The target is a nuclear transport factor 2 family protein from Nocardioides, possibly a single domain of it.

Target sequence: MAKSVAERHEIVERYLGLVASGTAAQIMELYAAEPTLEDPVGSAPRVGRAAVEEFYESIQDLETETTLREFHGSGDNAAAFAFDVVTKTGDLSVAVSAIEVMEFDDAGKITHMRAYWHADTDMTMS

Starting nanobody, numbered sequentially along the chain: DVQLQESGGGLVQAGGSLRLSCAASGSIFSNYVLGWWRQAPGKEREFVARISDDGTTYLADSVKGRFTISIDSAENTLALQMNRLKPEDTAVYYCFAWNHKVYWGQGTQVTVSS

Co-folded model of the target and the binder:
């Protein structure tokens, strides 16, 4: 039985909270058995749990803040949302503003994640 | 596991040129934003230039028209061509690579004498 739009909204909020302060293992609990990830769209897709987990392992130790700016659920299985992520390494801060689309299975697990952003317009270093 | 190594620094007279190179481990050039920051003695590290994986470049205002950033496909290296150097360009230059996480090189000294 598909998750409601409100339930998908809660999953996205939990996802962003885990990106900010959680571990790759915790994030992977939100993912289905055979997920895909494109971040950003146009880069090589990551296919399967191992490849998706490697992405999150690469960022899990960063000092990170996330902000959900806008959320829209669609149909039985999808969401699109706008968010900001800021990471800090020493005195360098990198901010990315993105739109992300997720598809979910009936259990509410993420099956496909696609993030839309471009370094030229949506990334700032300071 | 990403390692960056700069080379090409040195002493040069004002008005001169230098070319910095940055070698990276593995095949990270196609999936990373690459670039250069610099730090003068007693100052904060400042942005110099970056190049995204589709080849689009961005340079700090203080170096526009004088510096060029590029990827050398034949040598698999990032380059910074620095022309019309000024004493205020004196700094340690750091290569960086970014794919959601930032990796830094150890830096190479550029000294521009008047």
């Amino acid at each position: 039985m598909a998750k409601s739009v409100a339930e998908r909204h809660e999953i996205v909020e939990r996802y962003l909270g885990l990106v900010a302060s959680g571990t790759a293992a915790q994030i992977m609990e939100l993912y289905a058995a055979e997920p895909t990830l494109e971040d950003p769209v146009g880069s090589a897709p990551r296919v399967g749990r191992a490849a998706v987990e490697e992405f999150y392992e690469s960022i899990q130790d960063l000092e990170t803040e996330t902000t959900l700016r806008e959320f829209h659920g669609s149909g039985d299985n999808a969401a699109a949302f706008a968010f900001d992520v800021v990471t800090k390494t020493g005195d360098l801060s990198v901010a990315v503003s993105a739109i992300e689309v997720m598809e979910f299975d009936d259990a509410g697990k993420i099956t496909h994640m696609r993030a839309y952003w471009h370094a030229d317009t949506d990334m700032t270093m300071s | 596991d990403v390692q960056l190594q700069e080379s090409g620094g040195g002493l040069v007279q004002a008005g001169g040129s230098l070319r910095l190179s940055c070698a990276a481990s593995g095949s990270i050039f196609s999936n990373y934003v690459l670039g250069w920051w610099r730090q003068a003695p007693g100052k904060e590290r400042e942005f110099v230039a970056r190049i995204s994986d589709d080849g689009t470049t961005y340079l700090a205002d203080s170096v526009k028209g004088r510096f060029t950033i590029s990827i050398d496909s034949a040598e698999n290296t990032l380059a910074l061509q620095m022309n019309r150097l000024k004493p205020e360009d004196t700094a340690v230059y750091y290569c960086f690579a970014w794919n959601h996480k930032v990796y830094w090189g150890q830096g190479t000294q550029v000294t521009v004498s008047s």

All structures and binding effects described here come from computer prediction, and none was measured in a laboratory.

Q: What do the binder edits T56->V and F96->A do in the first round?

A: They are predicted to impair binding severely. In the parent sequence, T56 in CDR2 hydrogen-bonds to target D120, and F96 in CDR3 rests against target M125. Valine lacks the hydroxyl and alanine lacks the ring. The variant has no reliable pose, and either loss could be responsible.

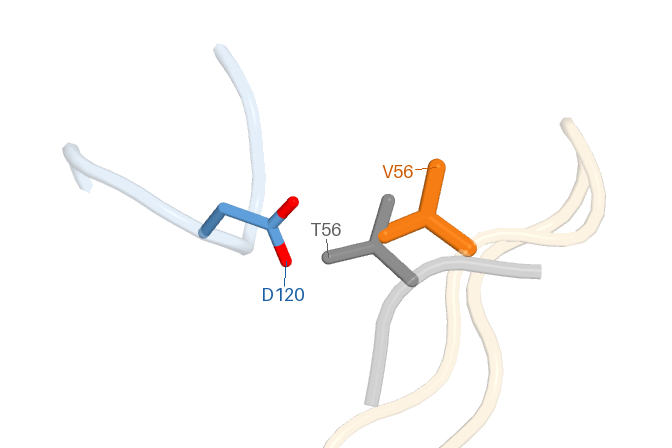
T56->V near target D120, with the old side chain gray, the new one orange and target residues blue. Dashes in these pictures mark polar contacts in a single prediction; only those that persist from model to model count as bonds in the text.

Q: What about F96->V alone?

A: Computed binding drops sharply, and the binder cannot be placed with confidence. Valine is hydrophobic but short, so covering target M125 probably takes the reach and flat face of a ring.

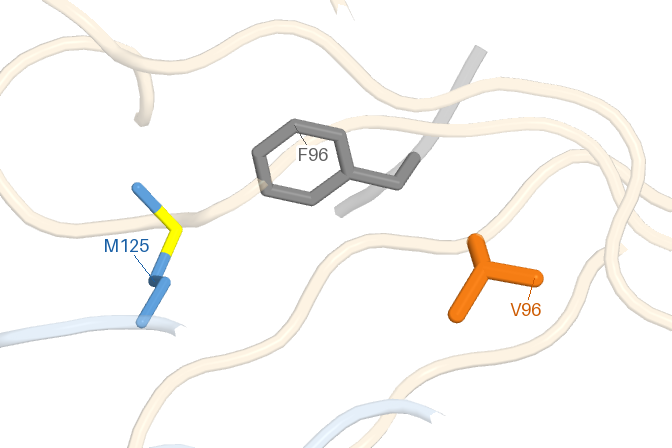
F96->V beside target M125.

Q: How do R50->I and D54->S fare in CDR2?

A: Predicted affinity is much lower. Binder R50 hydrogen-bonds to the backbone of target A119 and lies against M123. Binder D54 hydrogen-bonds to target H118 but sits near the like charge of D120. Serine removes that charge, while isoleucine cannot replace arginine's hydrogen bond. No trustworthy pose emerges, and the two effects cannot be separated.

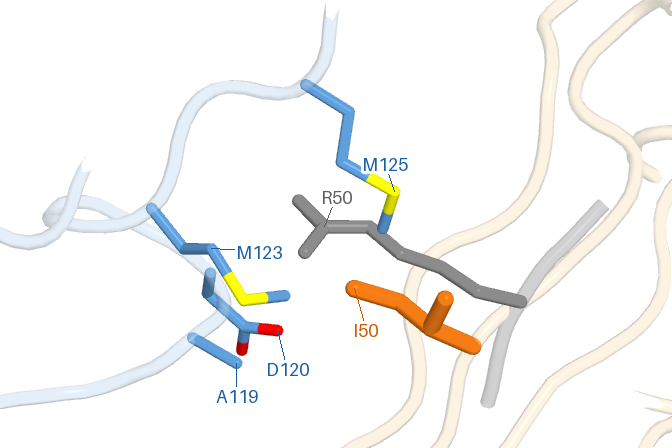
R50->I with target A119, D120, M123 and M125.

Q: What follows from combining S52->M, F96->Q and H100->F?

A: The combination is computed to be highly unfavorable. Binder S52 only grazes target A119 and D120, whereas H100 in CDR3 nestles against target F55, I59 and W117. Putting polar glutamine in place of the ring on target M125 might alone explain the uncertain pose, so this says little about the other edits.

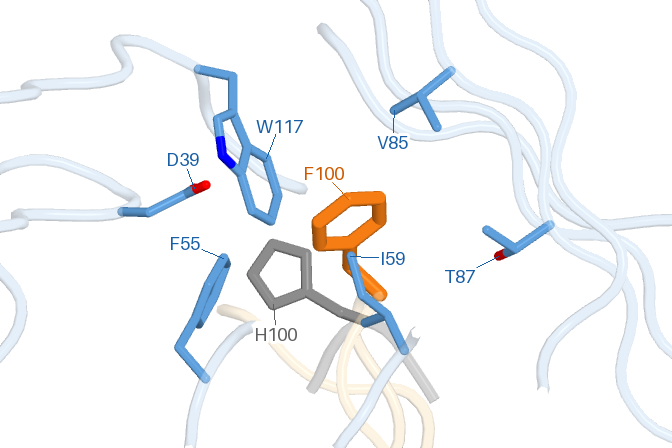
H100->F among target D39, F55, I59 and W117.

Q: And R50->Y with F96->I?

A: Computed binding again goes far down, with no dependable pose. Tyrosine may not reproduce arginine's bond to the target A119 backbone, and branched isoleucine may cover target M125 poorly. Neither edit can be singled out.

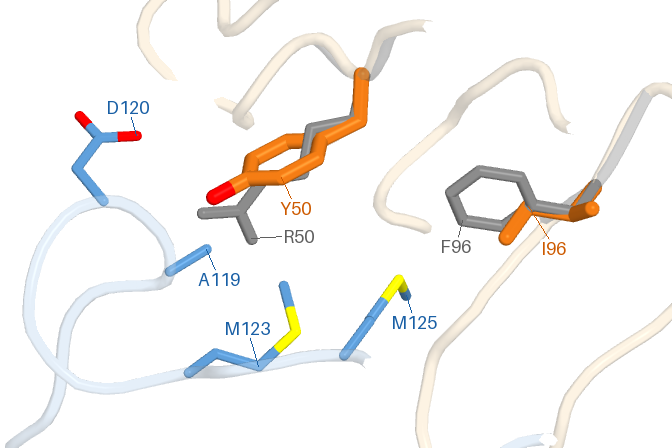
R50->Y and F96->I laid onto the earlier design's pose, near target A119, D120, M123 and M125.

Q: What does F96->D do?

A: It is predicted to impair binding greatly, and the pose is unresolved. Aspartate is short and charged, a poor partner for the nonpolar side chain of target M125. Like valine, it suggests that phenylalanine's broad hydrophobic surface matters here.

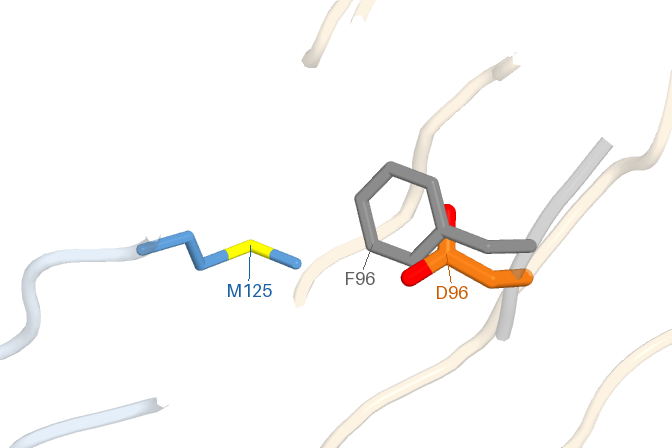
F96->D beside target M125.

Q: What is the effect of S52->A?

A: Predicted affinity is lower. The binder's serine merely brushes target A119 and D120, yet removing its hydroxyl leaves no convincing pose. Such light contacts do not explain the result.

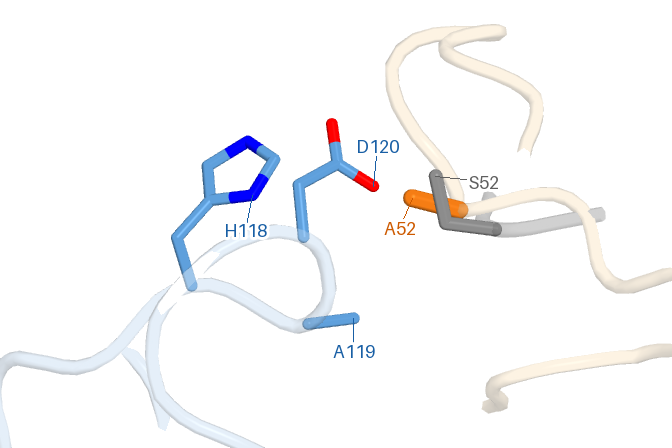
S52->A near target H118, A119 and D120.

Q: How does V102->L in CDR3 turn out?

A: Computed binding goes up by a large margin, and this becomes the parent sequence. The binder's valine touches target L92, while leucine reaches both L92 and M125, probably filling this hydrophobic patch better. Binder H100 also gains packing and a hydrogen bond with target D39, although R50 loses its packing on target M123 and W98 on target M125.

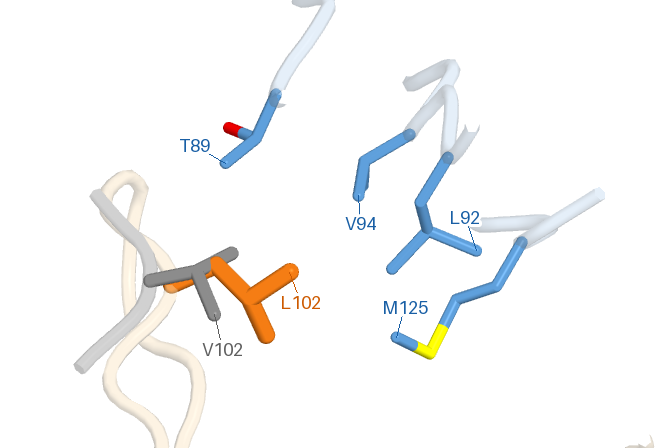
V102->L among target T89, L92, V94 and M125.

Q: What happens with S52->T?

A: The edit is computed to be unfavorable. In the current parent sequence, S52 hydrogen-bonds to target D120. Threonine leans on target A119 instead, and the missing bond may be the cost, though threonine has the hydroxyl to make it.

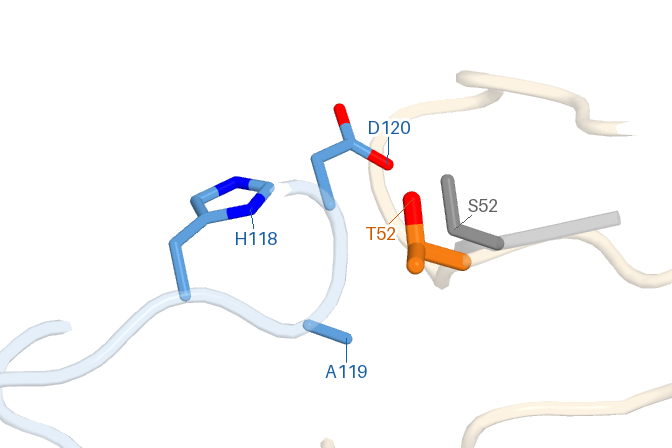
S52->T near target H118, A119 and D120.

Q: What comes of Y58->A in CDR2?

A: Predicted affinity is essentially unchanged, and the parent sequence stays. The binder's tyrosine lies against target D120 and hydrogen-bonds to its backbone, while alanine makes no lasting contact. Those interactions apparently contribute little overall.

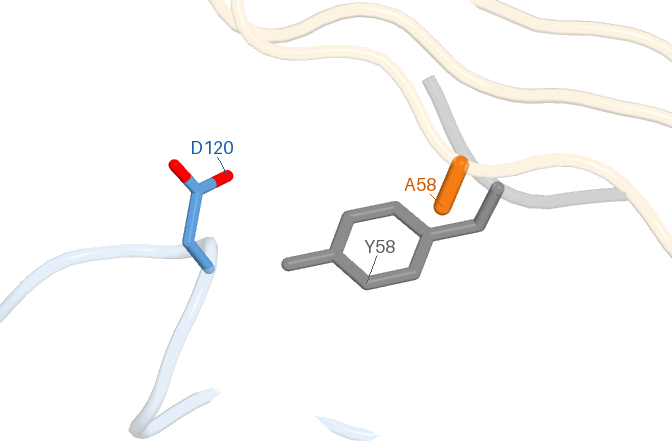
Y58->A near target D120.

Q: What about S52->N with Y58->F?

A: Computed binding holds about level, so neither edit is kept. Asparagine preserves the hydrogen bond to target D120 and adds contact with A119. Phenylalanine still meets D120 but cannot bond to its backbone. Elsewhere, binder R45 engages target D91 and R50 bonds to the target M123 backbone, while H100 loses its bond to target D39 and L102 leaves target M125. These shifts may cancel.

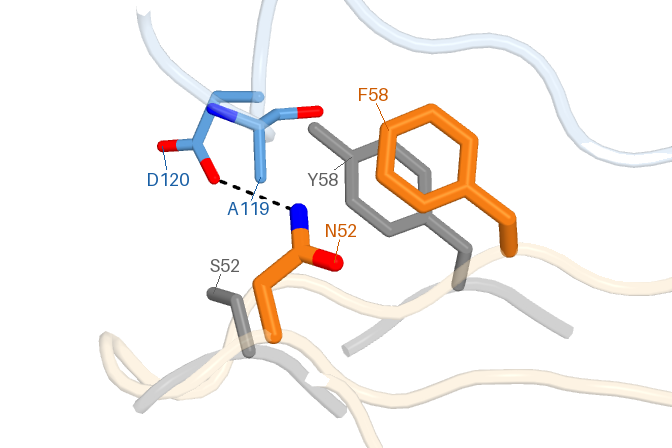
S52->N and Y58->F by target A119 and D120.

Q: What do Y32->L, S52->T and D54->S do together?

A: They are predicted to improve binding, and all three enter the parent sequence. In CDR1, Y32 has no stable contact, whereas leucine settles on the nonpolar rings of target P40 and W117. Binder S54 replaces a likely repulsion from target D120 with a hydrogen bond. Binder T52 touches target A119 and this time bonds to D120 too, so its effect may depend on its neighbors. The gain belongs to the set.

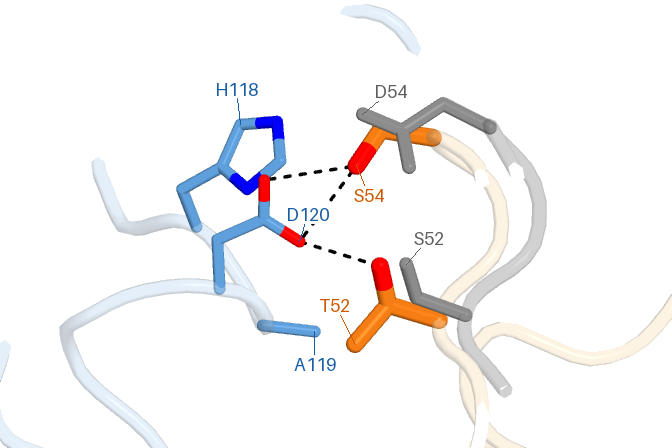
S52->T and D54->S by target H118, A119 and D120.

Q: What is the result of S30->D with Y58->T?

A: Predicted affinity is higher, and both edits are carried forward. Binder position 30 in CDR1 has no persistent target contact before or after, and T58 gives up tyrosine's contacts with target D120. Binder R50, however, gains hydrogen bonds to the backbone of target A119 and M123. The benefit may be indirect, since the edited residues' own contacts do not account for it.

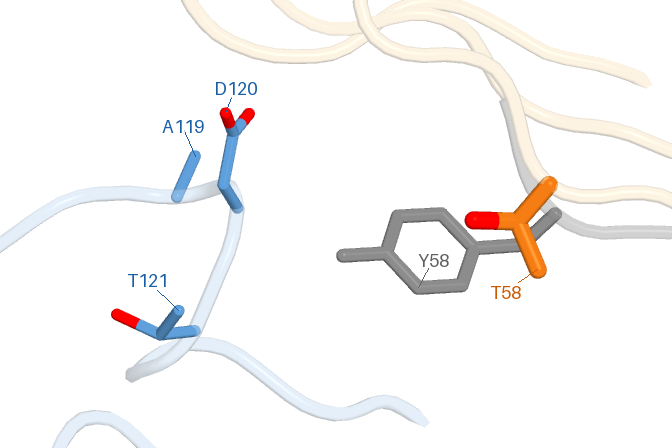
Y58->T near target A119, D120 and T121.

Q: How does the binder respond to L32->I and W98->Q?

A: Computed binding falls steeply, leaving no credible pose. Binder W98 in CDR3 spans target V94, V96, W117 and M123, a hydrophobic surface that smaller, polar glutamine is unlikely to cover. That is the likelier cause, but isoleucine may also disturb leucine's fit on target P40 and W117.

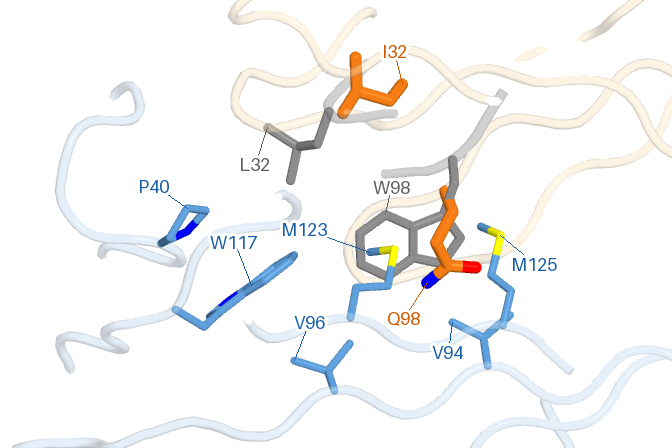
W98->Q and L32->I with target P40, V94, V96, W117, M123 and M125.

Q: What does L32->F do on its own?

A: It is predicted to impair binding. Leucine's contacts with target P40 and W117 disappear, and phenylalanine, like the original tyrosine, finds no steady partner. An aromatic ring may be too bulky or rigid for this spot.

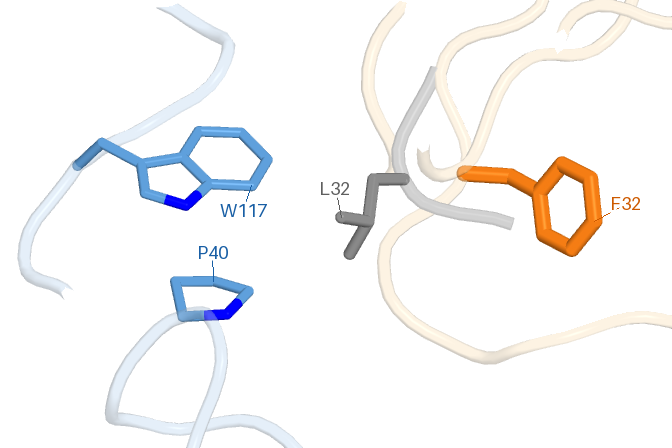
L32->F near target P40 and W117.

Q: And L32->N with L102->I?

A: The pair is computed to be roughly neutral and is not adopted. Asparagine, similar to leucine in size, keeps contact with target W117 but not P40. Isoleucine trades leucine's packing on target M125 for glancing contact with T89, L92 and M125, and binder R50 loses its bond to the target M123 backbone. Despite the thinner contacts, both edits appear tolerated together.

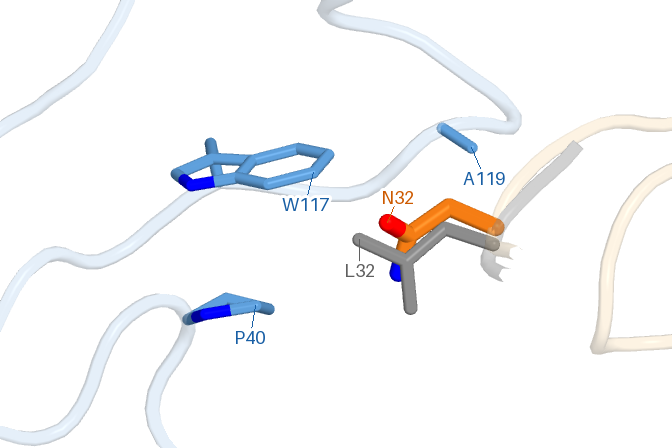
L32->N near target P40, W117 and A119.

Q: Which design is best overall?

A: It is the one carrying S30->D, Y32->L, S52->T, D54->S, Y58->T and V102->L. Its predicted affinity is much higher than the starting nanobody's, and its interface is modelled with confidence.

Final sequence: DVQLQESGGGLVQAGGSLRLSCAASGSIFDNLVLGWWRQAPGKEREFVARITDSGTTTLADSVKGRFTISIDSAENTLALQMNRLKPEDTAVYYCFAWNHKLYWGQGTQVTVSS

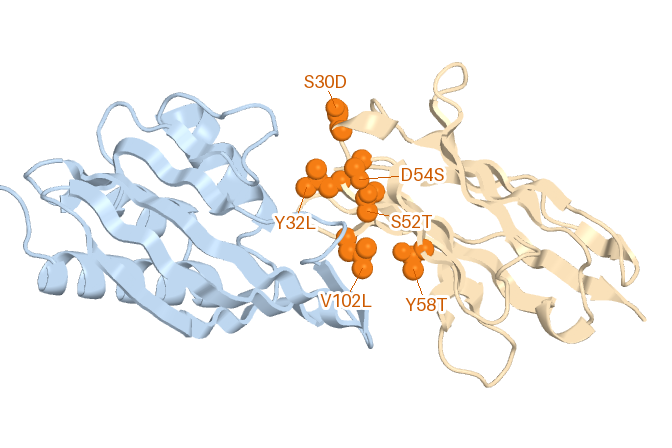
The final complex, with the target pale blue, the binder pale orange and side chains that differ from the start as orange spheres.

Q: What does this target want from a binder?

A: The predictions favor broad hydrophobic cover of the target's strands. Binder F96 and L102 meet target M125, W98 spans target V94, V96, W117 and M123, and framework W37 and W104 rest on target L92. Nearby, binder V33 touches target M123 and K101 touches target L62. A mid-sized side chain such as leucine at binder position 32 suits target P40 and W117.

The target's loops call for polar partners. In the best model, the hydroxyls of binder T52, S54 and T56 surround target D120, R50 bonds to the backbone of target A119 and M123, and H100 bonds to target D39 while touching F55 and W117. Binder position 58 needs no direct contact.

The predictions argue against small or charged replacements for binder F96, a ring at position 32, alanine at 52 and probably a negative charge beside target D120. Binder R50, T56, W98 and H100 are safest kept, though they were changed only alongside other residues.